Nanobody substitutions against a Vagococcus YopX family protein

The target was a YopX family protein from Vagococcus: MREIKFRGKCILTGDWIYGSLISFDEQCKFIFQGHESASSSTFADLVRNKMVMVEPGSVGQYTGLKDKNGVEIFEGDILCGWIGSHWHSGEDKFEEVVKYDEKTASYNFPAIEVRHGDLRVIGNIFESGEILNDSENPELLETKKSS

The starting nanobody, numbered sequentially, was: QVQLVESGGGLVQAGDSLRLSCAASGRTSSITTMAWFRQAPGKEREFVAAIVARTGYTYYADSVRGRFTISKDNAKNTVNLRMNSLKSEDTAIYYCAADTSDGYFIFFGPEDYDYWGQGTQVTVSS

Co-folded model of the target and the binder:
Amino acid sequence: MREIKFRGKCILTGDWIYGSLISFDEQCKFIFQGHESASSSTFADLVRNKMVMVEPGSVGQYTGLKDKNGVEIFEGDILCGWIGSHWHSGEDKFEEVVKYDEKTASYNFPAIEVRHGDLRVIGNIFESGEILNDSENPELLETKKSS
Amino acid sequence: QVQLVESGGGLVQAGDSLRLSCAASGRTSSITTMAWFRQAPGKEREFVAAIVARTGYTYYADSVRGRFTISKDNAKNTVNLRMNSLKSEDTAIYYCAADTSDGYFIFFGPEDYDYWGQGTQVTVSS
């Protein structure tokens, strides 16, 4: 069964928080980080300590897939590699921001190439890390540019 | 340990602008979030706007979003509230507040703020 979870940037620290999305409205969103056992804490303690307010625009859903390095692929990630590639010399380079298309009920990347290790996460649209070429320059986090 | 002093209140006409300032002194490095609250006659103190010290993230109550701007001046340890397009409904005593906890929230309730200024009156005549 696919794991259902979200990420968002904590408004107080800027750190990525992972867990369950709690949305009060478009401007007020939290991520609940989860707990080893809910029975070991009061509801008030769980809310106070495990709910984290996040930047609404940073919220992204887990796709249910990991890249070849075990990195979980989220909406807003930049996914890079090659597609259409049962090995004819004209492989297409792939570099896309991960998005869900409601009209097709699918993500904008082929899951098969992810499972075969042909695609990997190289960054996301919320951090520095301009990617000019996928094979040479994986993780430049000091410079951010999104298209 | 933290002292807050508001200034800039006054009487203005509807549609006018006004700038409030909150000067912080003492152990200001402990401040996680600075916020403005307001209290109109006969009402409870309500959240207006906040700014997170570390990240600069700003948050606004729906009633003021797009009209008010919160900002900070780190050199002077001040937080400012620029209020544009003022309405009679904005008439209130405005309070500066500071949260010094290790929380994960901007708190919208006054009970979660540790330090308060004395308040400054803003009156908007129609």
């Amino acid at each position: 069964m696919r794991e259902i979870k979200f990420r968002g940037k904590c408004i107080l620290t800027g750190d990525w928080i992972y867990g369950s999305l709690i949305s009060f409205d478009e401007q007020c969103k939290f991520i609940f980080q989860g707990h080893e056992s809910a029975s070991s804490s009061t509801f008030a303690d769980l809310v106070r300590n495990k709910m984290v307010m996040v930047e609404p625009g940073s919220v992204g859903q887990y796709t249910g897939l990991k890249d070849k390095n075990g990195v979980e692929i989220f909406e807003g990630d930049i996914l890079c590699g090659w597609i259409g590639s049962h090995w004819h010399s004209g492989e297409d380079k792939f570099e896309e921001v991960v998005k869900y298309d409601e009209k097709t009920a699918s993500y904008n990347f082929p899951a098969i190439e992810v499972r075969h290790g042909d695609l990997r996460v190289i960054g996301n649209i919320f951090e520095s890390g301009e990617i000019l070429n996928d094979s040479e320059n994986p993780e430049l986090l000091e410079t951010k540019k999104s298209s | 340990q933290v002292q807050l002093v508001e200034s800039g209140g006054g009487l203005v006409q509807a549609g006018d602008s006004l700038r409030l300032s909150c000067a912080a002194s003492g152990r200001t490095s402990s401040i996680t979030t600075m916020a403005w609250f307001r209290q109109a006659p006969g009402k409870e103190r309500e959240f207006v706007a906040a700014i997170v010290a570390r990240t600069g993230y700003t948050y606004y109550a729906d009633s003021v979003r797009g009209r008010f701007t919160i900002s900070k001046d780190n050199a002077k340890n001040t937080v400012n509230l620029r209020m544009n397009s003022l309405k009679s409904e904005d008439t209130a005593i405005y309070y500066c507040a500071a949260d010094t906890s290790d929380g994960y929230f901007i708190f919208f309730g006054p009970e979660d703020y540790d330090y308060w200024g004395q308040g400054t009156q803003v009156t908007v005549s129609s």

All structures and changes in binding were computational predictions, and none was checked by measurement.

Step 1. Phe108Leu replaced a ring in the binder's CDR3 that grazed target Cys28 and Met53. The model suggested that this left affinity lower than before, and the starting sequence remained the parent. No reliable pose emerged, so contacts could not explain the loss.

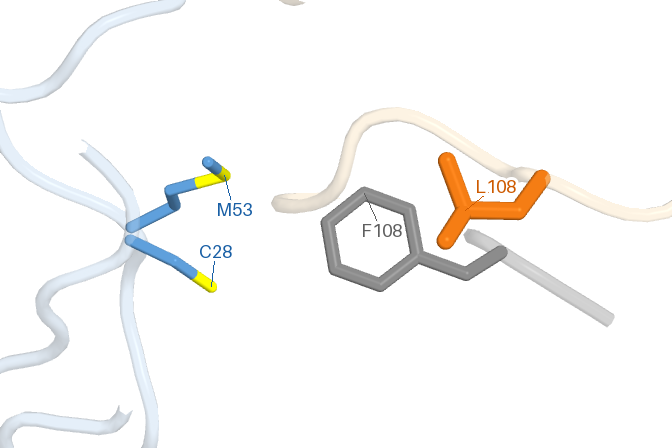
Phe108Leu near target Cys28 and Met53, with the old side chain gray, the new one orange and target residues blue. Throughout, dashed lines are the polar contacts of just the one model drawn; the text counts only contacts that most of the models share.

Step 2. Val52Thr+Thr55Ile+Phe105Val changed residues that lay against target Leu12, Ile11 through Thr13, and Phe30 and Met51, respectively; Thr55 also hydrogen-bonded to the target's Ile11 backbone. Predicted binding rose, and all three substitutions entered the parent sequence. Thr52 now supplied that backbone bond, Ile55 reached target Gly14, Val105 met target Phe30 and Met53, and framework Arg65 hydrogen-bonded to target Gln27. Moving the hydroxyl to position 52 may have freed position 55 for nonpolar packing, though no substitution was isolated here.

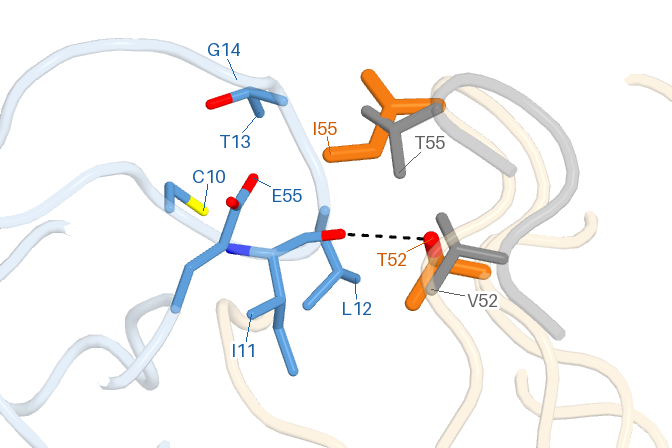
Thr55Ile and Val52Thr beside target Cys10 through Gly14.

Step 3. In Thr32Val+Arg54Leu+Tyr104Leu, the original threonine brushed target Leu12, the arginine brushed Leu12 and Thr13, and the tyrosine rested on target Val52. Computed affinity held steady, and the variant was set aside. Val32 settled against target Leu12, Leu54 against Thr13, and Leu104 against Cys10 and Val52. The main-chain hydrogen bond between position 104 and target Met53 survived, presumably because it required no particular side chain.

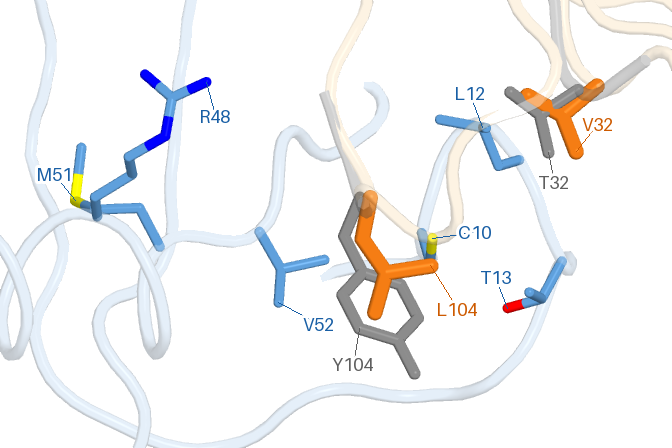
Tyr104Leu and Thr32Val with target Cys10, Leu12 and Val52.

Step 4. Asp102Ser+Phe108Trp altered an aspartate at the edge of target Arg48 and a ring lying on target Cys28. Once they were introduced, the modelled interaction weakened, so neither was kept. Ser102 had no stable contact, Trp108 still met target Cys28, and binder Ile55 lost target Thr13. Either the missing charge or the larger ring could have been responsible.

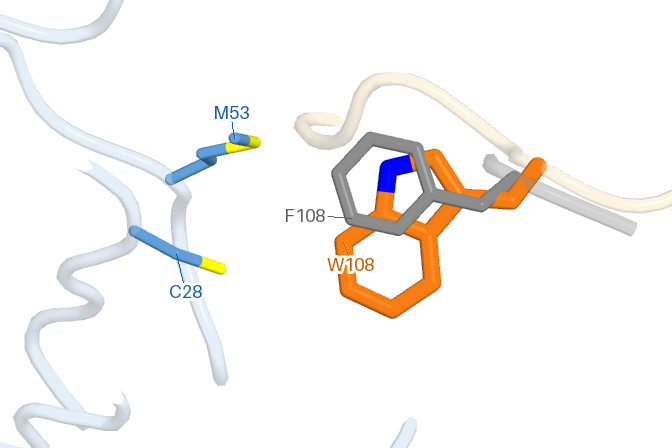
Phe108Trp beside target Cys28 and Met53.

Step 5. Thr32Val+Gly103Tyr replaced two residues in light contact with target Leu12, the glycine also skimming target Arg48. Following this change, the target was predicted to be bound better than by the parent sequence, and both substitutions were carried forward. Val32 leaned on target Leu12, while Tyr103 lay against target Arg48 and hydrogen-bonded to it. Binder Asp102 gained a salt bridge to the same arginine. The tyrosine plausibly held Arg48 where the carboxylate could reach it, although Val32 may also have contributed.

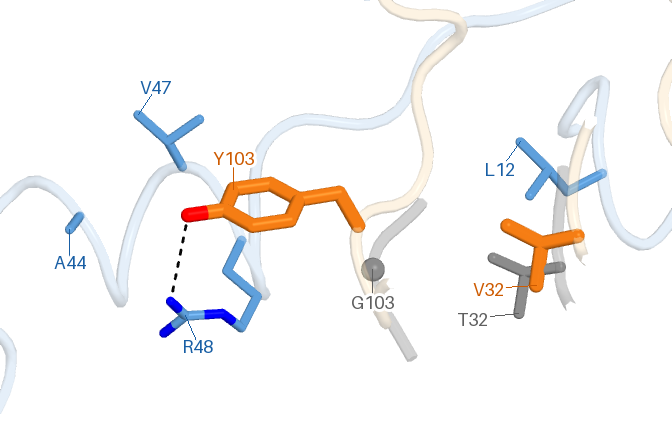
Gly103Tyr and Thr32Val with target Leu12, Val47 and Arg48.

Step 6. Tyr59Met+Tyr104His exchanged one tyrosine touching target Gln27 and Met53 and another touching target Val52. The model left affinity about where it was, and the parent sequence stood. Met59 made only glancing contacts. His104 kept the main-chain bond, added target Leu12 and hydrogen-bonded to the target's Arg48 backbone, so gains and losses may have cancelled.

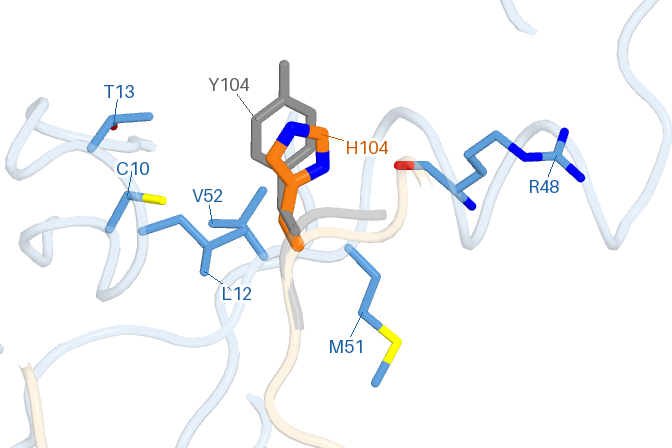
Tyr104His among target Leu12, Arg48 and Val52.

Step 7. Tyr57Val+Thr58His changed a CDR2 ring resting on target Ile11 and Glu55, and a neighbor with no lasting target contact. Predicted binding dropped sharply, and the pair was discarded. The variant could not be placed with confidence. Valine may have been too short to cover the same surface, but harm from the histidine could not be excluded.

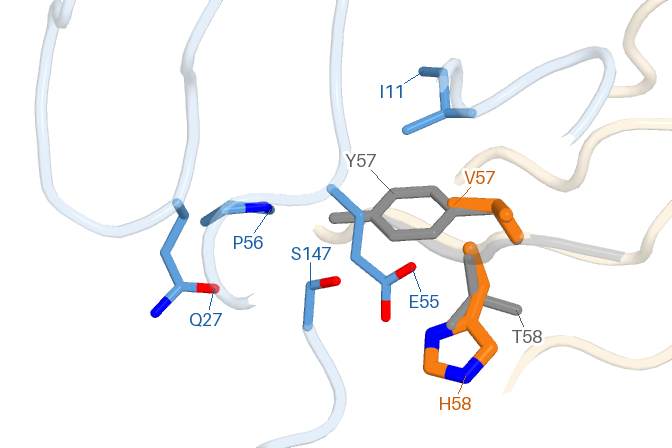
Tyr57Val and Thr58His laid onto the parent pose near target Ile11, Gln27 and Glu55.

Step 8. Val105Phe returned to the starting residue at a position where valine contacted target Phe30 and Met53. For this variant, computed affinity improved, and it became the parent sequence. Phe105 kept both contacts and reached target Val47, while binder Tyr104 gained target Leu12. The ring probably filled this hydrophobic patch more fully, suggesting that step 2 had succeeded despite its valine.

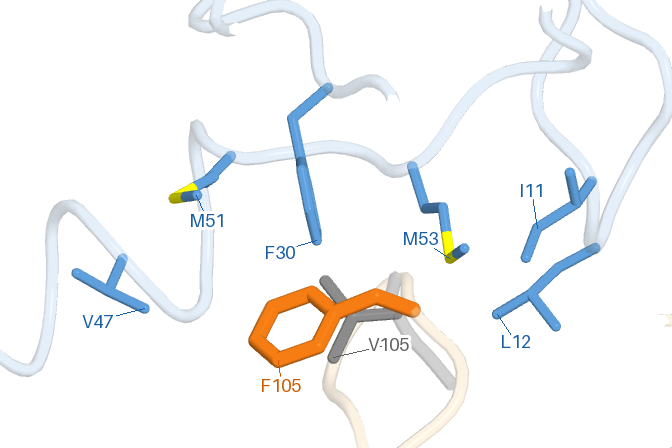
Val105Phe with target Phe30, Val47 and Met53.

Step 9. Tyr57Phe removed the hydroxyl from the ring against target Ile11 and Glu55. The predicted interaction persisted essentially unaltered, and tyrosine was retained. Phe57 held both contacts and added target Pro56, implying that the hydroxyl contributed little.

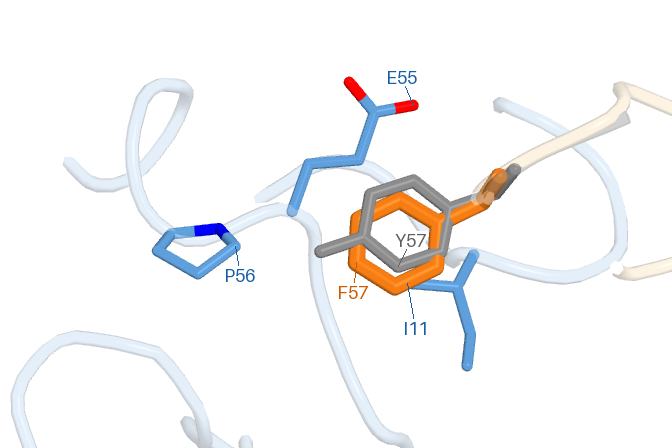
Tyr57Phe beside target Ile11, Glu55 and Pro56.

Step 10. Asp102Ile+Tyr104Glu+Phe105Tyr replaced the salt-bridge partner of target Arg48, a ring on target Leu12 and Val52, and a ring on target Phe30, Val47 and Met53. The target was then expected to be bound far worse than by the parent sequence, which stayed. Ile102 made no stable contact, Tyr105 missed target Val47, and binder Tyr103 lost its hydrogen bond to Arg48. Glu104 preserved its position's contacts. Disruption around Arg48 and added polarity near hydrophobic residues were both plausible causes.

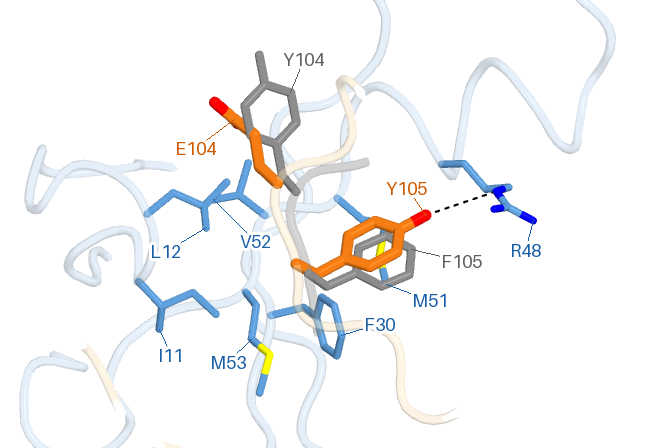
Phe105Tyr and Tyr104Glu with target Leu12, Phe30, Val52 and Met53.

Step 11. Arg54Tyr+Tyr103Thr changed an arginine against target Thr13 and the tyrosine engaging target Val47 and Arg48. The model put affinity far lower than before, and neither was adopted. Tyr54 still met Thr13, but Thr103 only grazed the target. Binder Asp102 stopped packing against Arg48, and binder Phe105 lost target Val47 and Met53, suggesting that the ring at 103 had supported its neighbors.

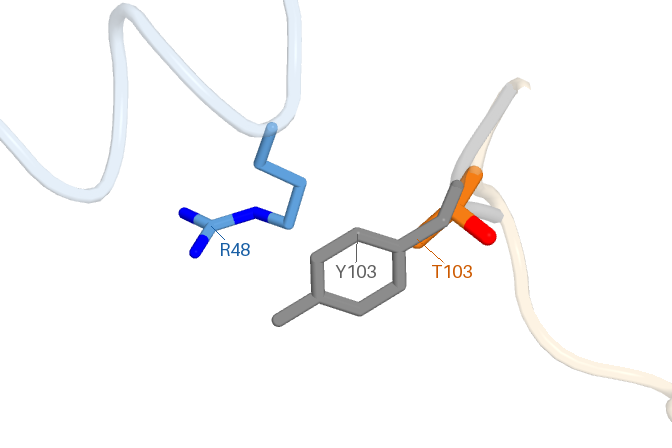
Tyr103Thr near target Arg48, with the parent binder laid onto the variant's pose.

Step 12. Tyr103Thr+Tyr104Phe altered adjacent tyrosines, the first on target Val47 and Arg48, the second on target Leu12 and Val52. Computed binding fell steeply, and the pair was dropped. Thr103 only brushed Leu12, while Phe104 lost Leu12 but kept Val52 and the main-chain bond. The binder's Asp102 salt bridge disappeared, as did its Phe105 contact with target Met53. Thr103, shared with step 11, was the likelier cause, though it was not tested alone.

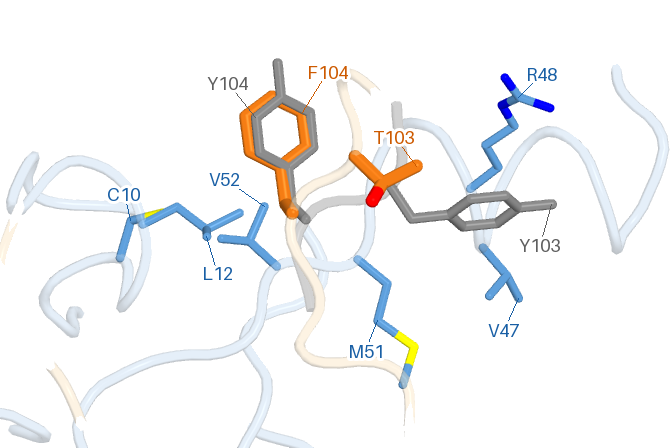
Tyr104Phe and Tyr103Thr with target Leu12, Val47, Arg48 and Val52.

Step 13. Asp102Lys+Tyr103Phe changed both polar partners of target Arg48. The variant's predicted affinity declined, and it was not kept. Phe103 still covered target Val47 and Arg48 but could not hydrogen-bond, Lys102 scarcely reached Arg48, and binder Phe105 moved from target Met53 to Met51. Placing a positive charge beside arginine was probably unfavorable, while keeping a ring may have limited the damage.

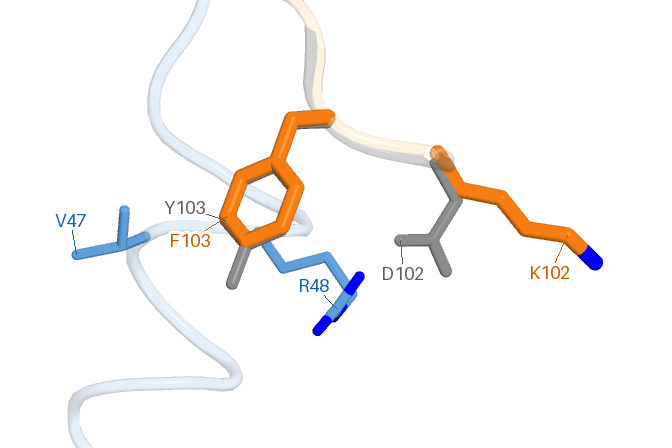
Tyr103Phe and Asp102Lys beside target Val47 and Arg48.

Step 14. Arg54Tyr+Asp102His+Phe105Glu replaced residues contacting, respectively, target Thr13, Arg48 and the patch of Phe30, Val47 and Met53. With these introduced, the modelled interaction weakened greatly, and all were rejected. No dependable pose was found, so blaming the removed aspartate or a charge facing the hydrophobic patch remained conjecture.

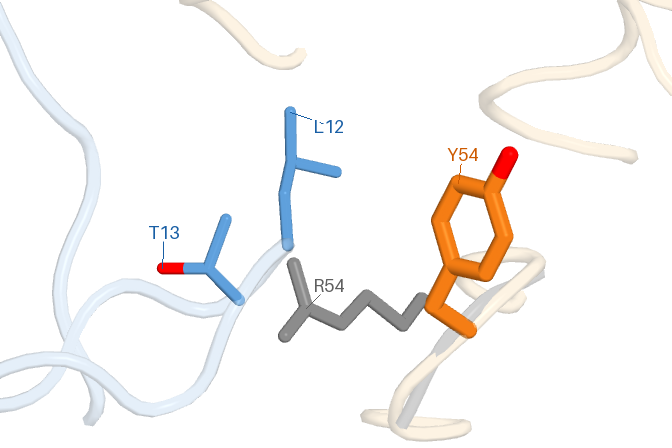
Arg54Tyr laid onto the parent pose near target Leu12 and Thr13.

Step 15. Phe108Ile exchanged the ring on target Cys28 for a branched side chain. The target was predicted to be bound less well than by the parent sequence, so phenylalanine stayed. Ile108 had no persistent contact, and binder Phe105 traded target Met53 for Met51. Together with step 1, this suggested that hydrophobicity alone could not replace the ring's shape and reach.

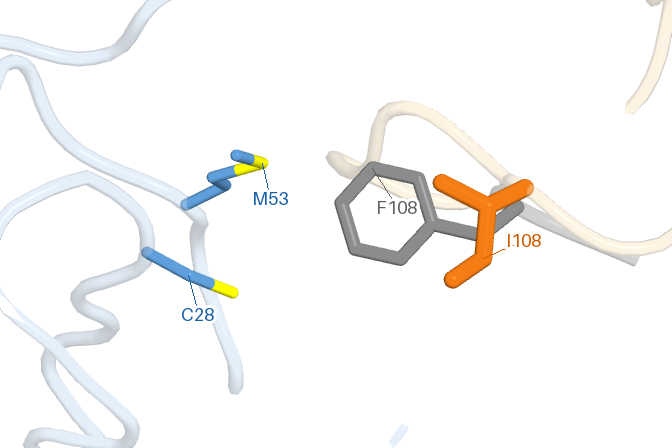
Phe108Ile near target Cys28 and Met53.

Step 16. Ile55Val+Asp102Gly+Tyr103Asn shortened a residue spanning target Ile11 through Thr13, along with both partners of target Arg48. The model indicated much lower affinity, and the parent sequence was retained. Val55 kept its contacts, but Gly102 and Asn103 largely disengaged. The pose shifted, with binder Tyr104 losing target Leu12 and binder Phe105 losing target Met53. Release of Arg48 seemed the most likely explanation.

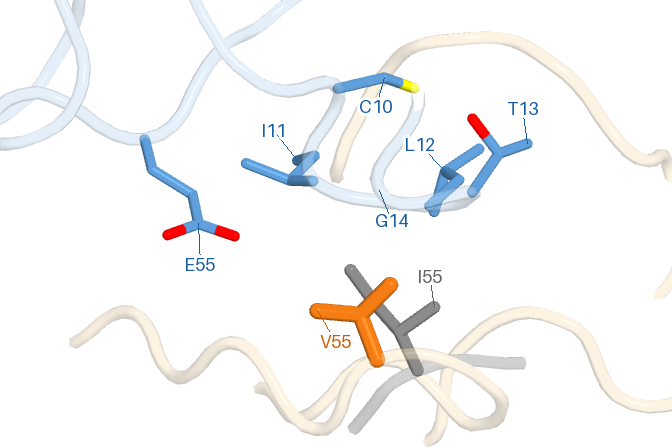
Ile55Val beside target Ile11, Leu12 and Thr13.

Step 17. Tyr103Glu put an acid in place of the ring that covered target Val47 and hydrogen-bonded to target Arg48. Predicted binding dropped markedly, and tyrosine stayed. Glu103 touched Arg48 without forming a salt bridge, binder Asp102 lost its own bridge, and binder Ile55 lost target Leu12. An opposite charge was apparently no substitute for tyrosine's broad face and hydroxyl.

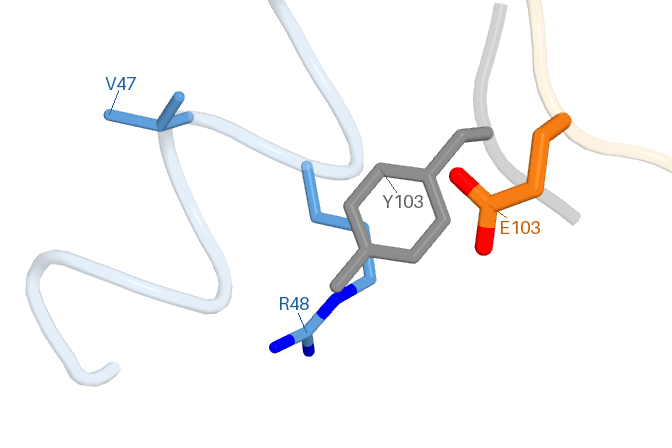
Tyr103Glu beside target Val47 and Arg48.

The best design came from step 8 and carried Thr32Val+Val52Thr+Thr55Ile+Gly103Tyr. It had a confidently modelled interface and was predicted to bind far better than the starting nanobody: QVQLVESGGGLVQAGDSLRLSCAASGRTSSIVTMAWFRQAPGKEREFVAAITARIGYTYYADSVRGRFTISKDNAKNTVNLRMNSLKSEDTAIYYCAADTSDYYFIFFGPEDYDYWGQGTQVTVSS

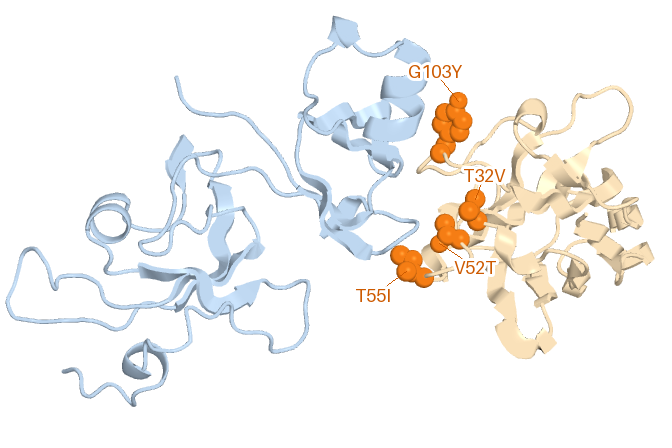
The final complex, with the target pale blue, the binder pale orange and side chains differing from the start as orange spheres.

Overall, the predictions favored a CDR3 that held target Arg48 between Asp102 and Tyr103, supplying a charge, a ring and a hydrogen bond. They also favored phenylalanine at binder position 105, against target Phe30, Val47 and Met53, and at 108, against target Cys28. Binder Ile106 touched target Ile11 and Met53 but was never varied. Position 104 bonded through its backbone and appeared more tolerant.

In CDR2, the favored combination was a small hydrogen-bond donor at 52 and an aliphatic residue at 55, both on the target loop around Ile11, with tyrosine or phenylalanine at 57. The separate value of binder Val32 remained unresolved. The predictions argued against small or acidic residues at 103 and aliphatic ones at 108. On the evidence of combined substitutions only, they also discouraged removing the acid at 102 or the ring at 57, and placing polar groups at 105.